The target is the tRNA-binding domain of the phenylalanine–tRNA ligase beta subunit from Pseudomonas aeruginosa.

Target sequence: AGAFSGVVVGEVLSTEQHPDADKLRVCQVSNGSETFQVVCGAPNVRAGLKIPFAMIGAELPDDFKIKKAKLRGVESFGMLCSAKELQISEENAGLLELPADAPVGQDVR

Starting antibody Fv, with VH and VL each numbered sequentially: VH: QVQLVQSGAEVKKPGSSVKVSCKASGYTFIFNDISWVRQAPGQGLEWIGGIDPENGHTNYNAKFQGRVTITVDKSTTTAYMELSSLRSEDTAVYFCARETHRGYRLGMDVWGQGTTVTVSS VL: DIQMTQSPSSLSASVGDRVTITCKASQSIDGNLAWYQQKPGKAPKFLIYAAENLQSGVPDRFSGSGSGTDFTLTISSLQPEDFATYFCQQLYGNPLTFGQGTKLEIK

All structures and binding effects here are computed predictions, not measurements.

Assuming the binder acquires VH R102L, the complex is predicted to be about as stable as before. In CDR-H3, arginine rests against target A42 and hydrogen-bonds to the backbone of target N92. Leucine gives up that bond but lies against target A42, N92 and G94, so nonpolar contact may compensate. The starting design remains the parent, the design on which changes are made.

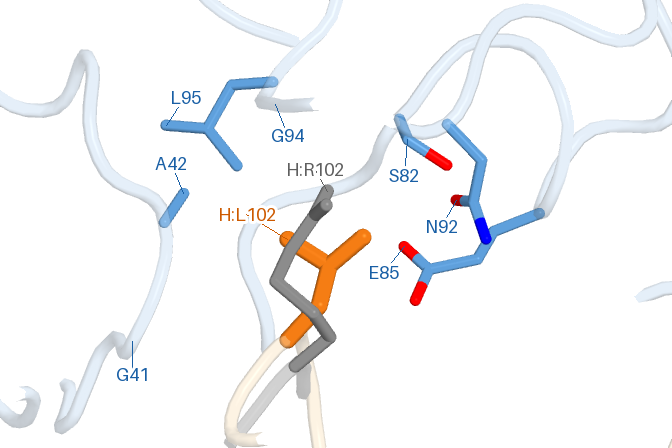
VH R102L near target A42, N92 and G94, with the old side chain gray, the new one orange and target residues blue. The close-ups each come from a single predicted structure, whose polar contacts are dashed; a bond that most other predictions lack is treated as absent in the text.

The next variant combines VH H57K, VL Q55E and VL L91V, and its predicted affinity rises. In CDR-H2, lysine turns a hydrogen bond with target D22 into a salt bridge, and nearby VH N55 gains a hydrogen bond to the same aspartate. VL E55 makes no lasting contact, while VL V91 keeps a backbone hydrogen bond to target R72. The charge pair is a plausible contributor, though its effect is not isolated. This variant becomes the parent.

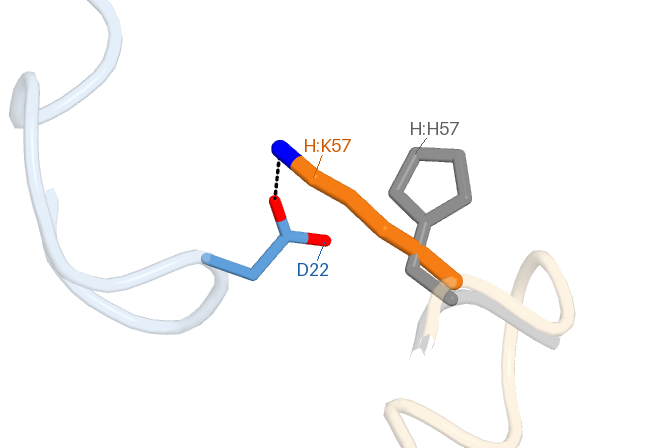
VH H57K beside target D22.

Compared with the parent, the binder carrying VH I30T, VL G93S and VL N94D shows a slight predicted gain in affinity. In CDR-L3, aspartate replaces a hydrogen bond to target R72 with a salt bridge, while VL S93 only grazes that arginine and VL V91 loses its bond to it. VH position 30 bonds to target K23 through its backbone with either side chain. This trade may explain the small gain, and all three changes carry forward.

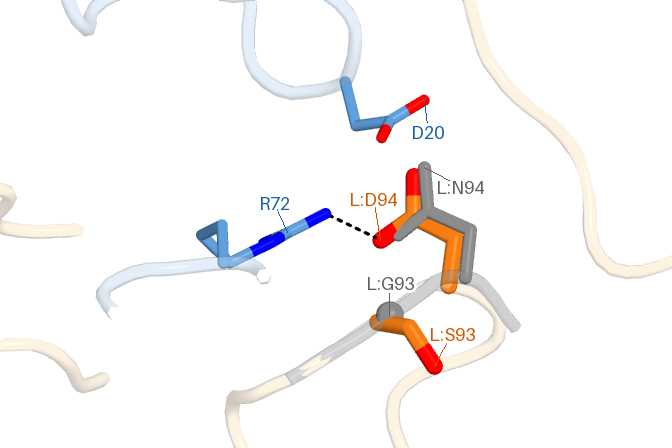
VL N94D and VL G93S near target D20 and R72.

With VH D52N, VH H101D and VL Y92E, the complex is expected to be far less stable. VH position 52 loses its salt bridge to target K23, VH position 101 stops pressing against target K23 and L24, and VL position 92 leaves target G73. VH N55 and K57 also release target D22. Replacing rings with carboxylates may cost useful packing, but no single change can be blamed.

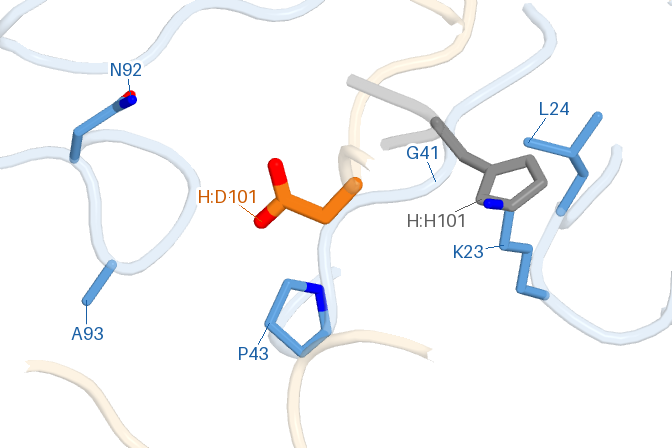
VH H101D among target K23, L24, G41 and P43.

When VH D52E, VL N32S and VL V91L modify the parent, predicted affinity falls sharply. The longer glutamate reaches the backbone of target D22 and stays near its negative charge, but no longer pairs with target K23. VH T30 and H101 lose their contacts with that lysine too. Both VL positions keep their earlier interactions, which suggests, without proving, that the trouble lies around target K23.

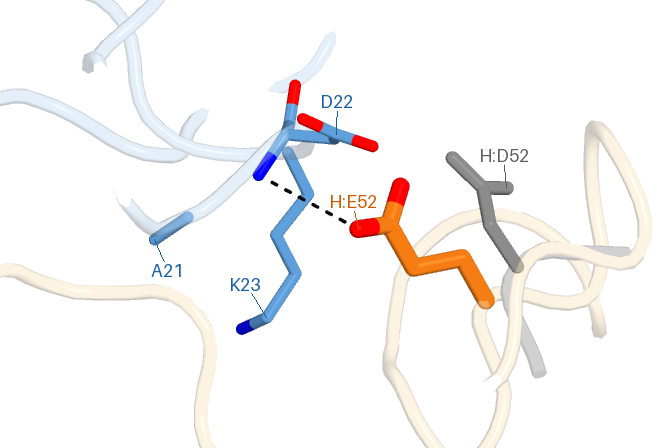
VH D52E beside target A21, D22 and K23.

Relative to the parent, VH D52N alone brings essentially no change in predicted affinity. Aspartate attracts target K23 but sits close to the like-charged target D22. Neutral asparagine hydrogen-bonds to both, so relief from repulsion may balance the lost salt bridge. By itself, this change does not account for the earlier loss with VH H101D and VL Y92E. The parent stays.

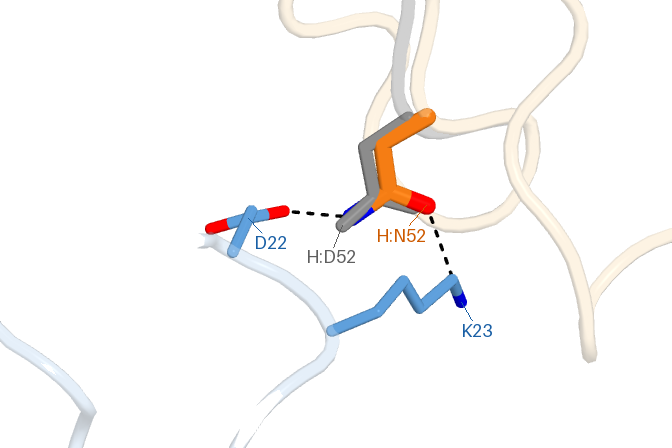
VH D52N beside target D22 and K23.

If the binder acquires VL Y49A, the modelled complex is far less stable. This framework tyrosine only brushes target F64, and alanine makes no steady contact. Elsewhere, VH Y104 gains contacts with target L71 and S76, while VH N55 and K57 let go of target D22. The direct contact hardly explains so large a loss; the ring may instead support the binding loops.

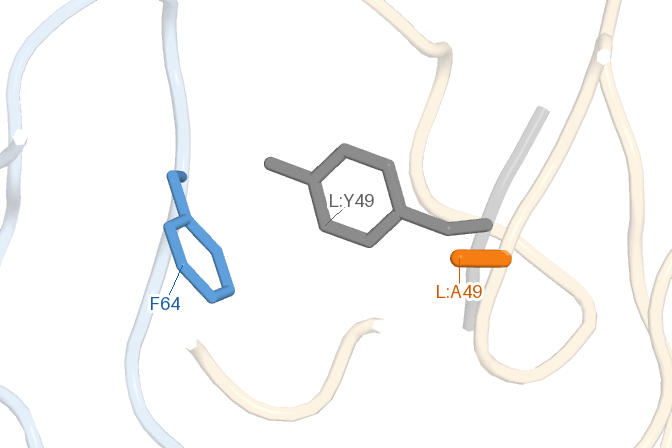
VL Y49A near target F64.

The parent is next modified through VH D33Y, and predicted affinity holds steady. Both residues only skim target K23 from CDR-H1, so the ring apparently finds no useful surface to cover. The change is not kept.

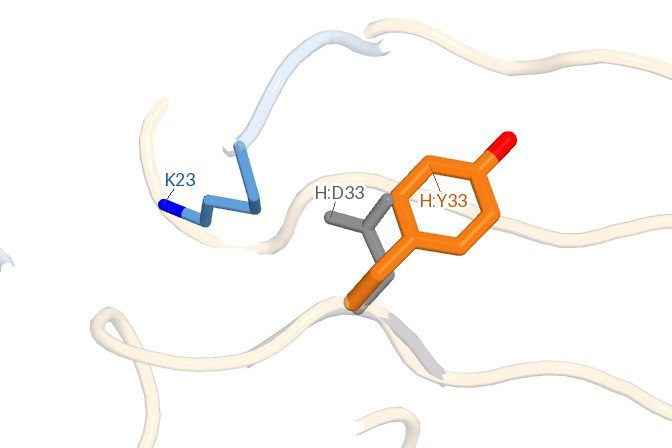
VH D33Y near target K23.

In comparison to the parent, the VH F31E variant shows about the same computed affinity. Glutamate lies against target P43 as phenylalanine does, suggesting that this CDR-H1 contact needs no ring. VH H101 and R102 gain hydrogen bonds to the target backbone, while VH K57 loses its salt bridge. The parent is retained.

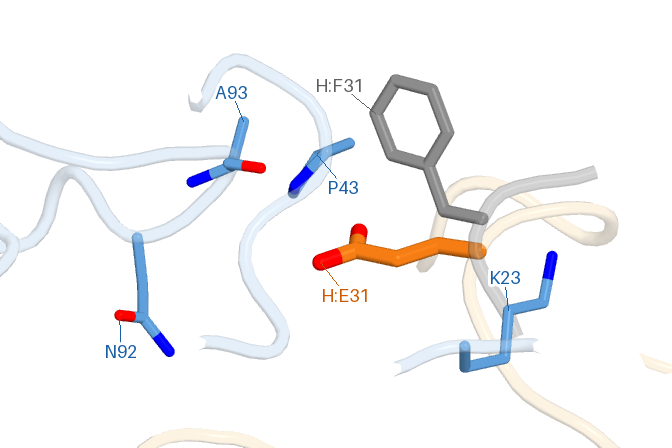
VH F31E near target K23, P43, N92 and A93.

Given VH H101Y, VL N32D and VL D94Y, the complex is predicted to be less stable. VH Y101 preserves packing against target K23 and L24 but loses a backbone hydrogen bond with target G41. VL position 32 switches its hydrogen bond from the backbone of target K70 to that of R72. VL Y94 leans on target R72 but cannot form aspartate's salt bridge. Any of these polar differences could contribute.

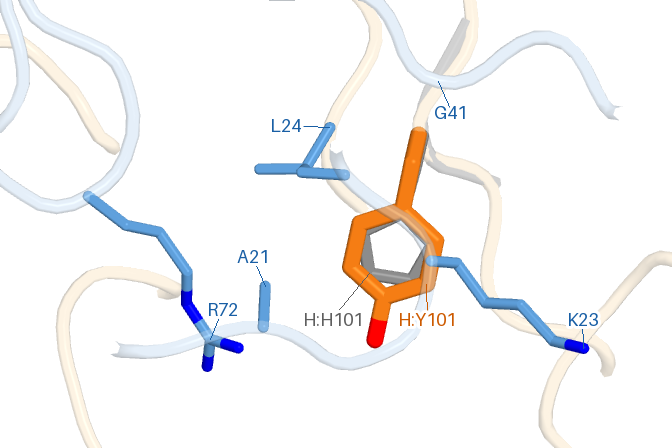
VH H101Y among target K23, L24, G41 and R72.

With VH R102I as the only change, predicted affinity drops steeply. The parent's arginine touches target A42 and G94 and hydrogen-bonds to the backbone of target N92 and A93; isoleucine keeps only the A42 contact. VH Y104 also pulls away from target F64 and I66. Since leucine is tolerated in the starting design, lost charge is unlikely to be the whole reason. Isoleucine branches next to the backbone and may distort CDR-H3.

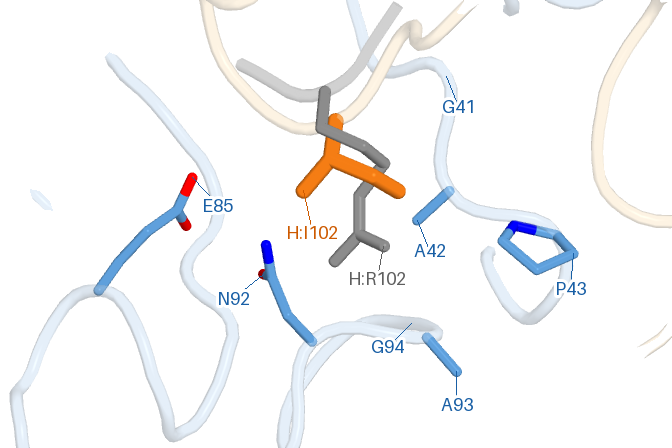
VH R102I near target A42, N92, A93 and G94.

Against the parent, the binder carrying VH L106F shows a gain in predicted affinity. Leucine in CDR-H3 scarcely reaches target L71 and R72, whereas phenylalanine settles against target L24 and L71. The larger ring probably fills hydrophobic space that leucine leaves open. VL Y92 also gains contact with target K70 while losing its backbone bond to target R72, and VH H101 leaves target K23. This variant becomes the parent.

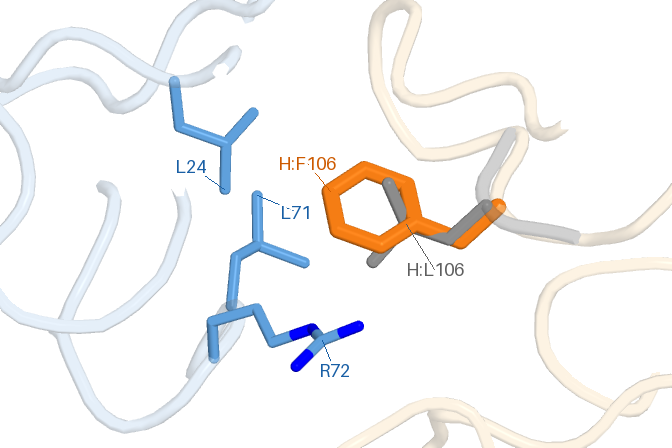
VH L106F beside target L24, L71 and R72.

Assuming the binder takes on VH D33H, R102V and Y104T, the complex is expected to be far less stable. The new residues cannot be placed reliably, so only the old contacts offer clues. VH Y104 normally covers target F64, I66, A69 and M79 and hydrogen-bonds to the backbone of target K67. Threonine seems too small for that role, and valine shares isoleucine's branching, but their effects cannot be separated.

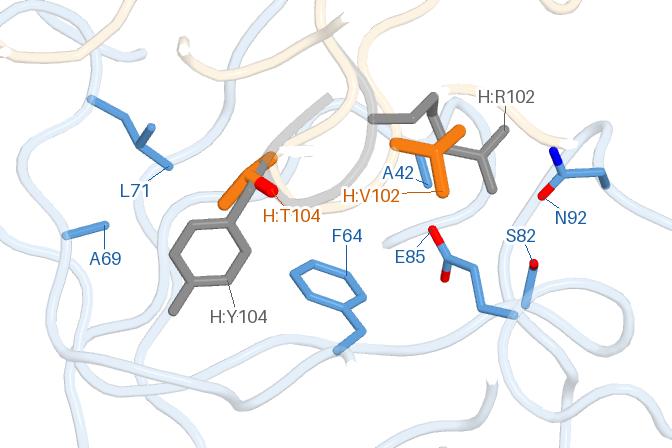
VH R102V and VH Y104T near target A42, F64, A69 and N92.

Another variant introduces VH K57P, VH H101W and VL D30W, and predicted affinity stays about level. Proline trades the salt bridge with target D22 for simple packing. VH W101 extends contact from target L24 to A21 and K23, while VL W30 covers target A69 and K70 but gives up a hydrogen bond to the latter's backbone. Added surface may offset lost polar bonds. The parent is unchanged.

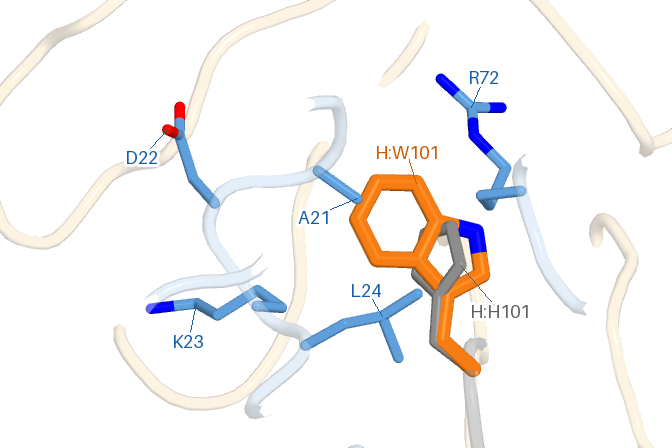
VH H101W beside target A21, K23 and L24.

Compared with the parent, the binder carrying VH H101W, VH R102I and VL Y92Q shows a large predicted loss of affinity. Tryptophan still touches target L24, but isoleucine forfeits the bonds to target N92 and A93, and glutamine loses tyrosine's packing against target K70 and G73. VH R102I is the leading suspect because it is damaging alone, although the others may contribute.

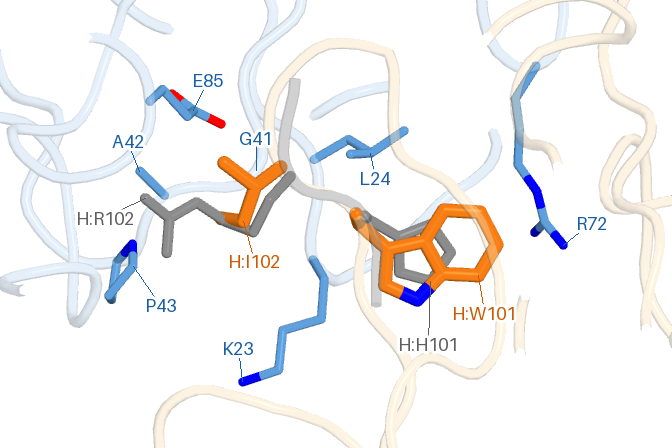
VH R102I and VH H101W near target L24, G41, A42 and R72.

If the binder acquires VH N32D, the complex is predicted to remain about as stable. Either residue only grazes target K23 from CDR-H1, so the added charge seems poorly placed to pair with it. Elsewhere, VH E99 gains a salt bridge to target R72 and VH R102 leaves target A42. The change is not kept.

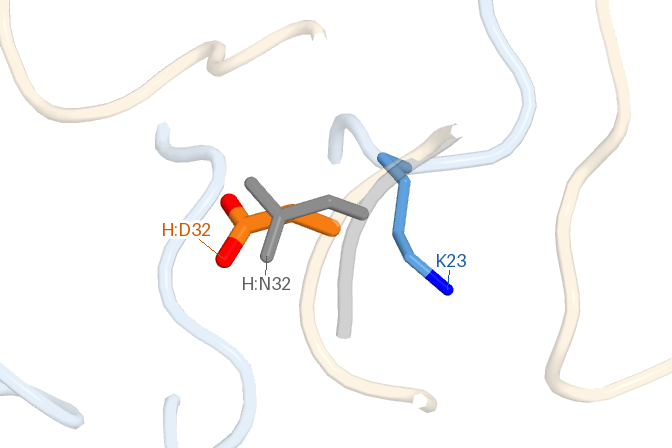
VH N32D near target K23.

The best design carries VH I30T, H57K and L106F with VL Q55E, L91V, G93S and N94D. Its interface is modelled with confidence, and it is predicted to bind far better than the start.

Final sequence: VH: QVQLVQSGAEVKKPGSSVKVSCKASGYTFTFNDISWVRQAPGQGLEWIGGIDPENGKTNYNAKFQGRVTITVDKSTTTAYMELSSLRSEDTAVYFCARETHRGYRFGMDVWGQGTTVTVSS VL: DIQMTQSPSSLSASVGDRVTITCKASQSIDGNLAWYQQKPGKAPKFLIYAAENLESGVPDRFSGSGSGTDFTLTISSLQPEDFATYFCQQVYSDPLTFGQGTKLEIK

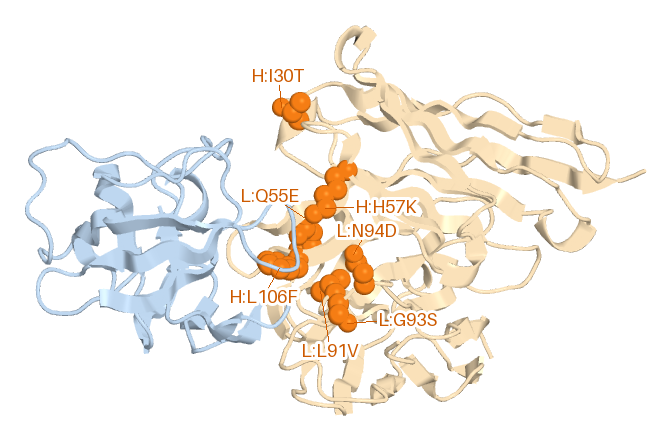
The final complex, with the target pale blue, the binder pale orange and side chains that differ from the start as orange spheres.

The predictions favor aromatic CDR-H3 residues on this target's hydrophobic surfaces: VH Y104 against target F64, I66, A69 and M79, and VH F106 against target L24 and L71. Around them, the preferred design matches charges, with VH K57 facing target D22, VH D52 and E54 facing target K23, VL E52 facing target K67 and VL D94 facing target R72. Neutral asparagine serves about as well at VH position 52. VH position 102 suits arginine, which bonds to the target backbone, and tolerates leucine in the starting design.

The predictions argue against isoleucine at VH position 102 and against trimming framework VL Y49 to alanine, however small its contact looks. Evidence from combined changes also cautions, less firmly, against replacing the rings of VH H101, VH Y104 or VL Y92 with nonaromatic polar side chains.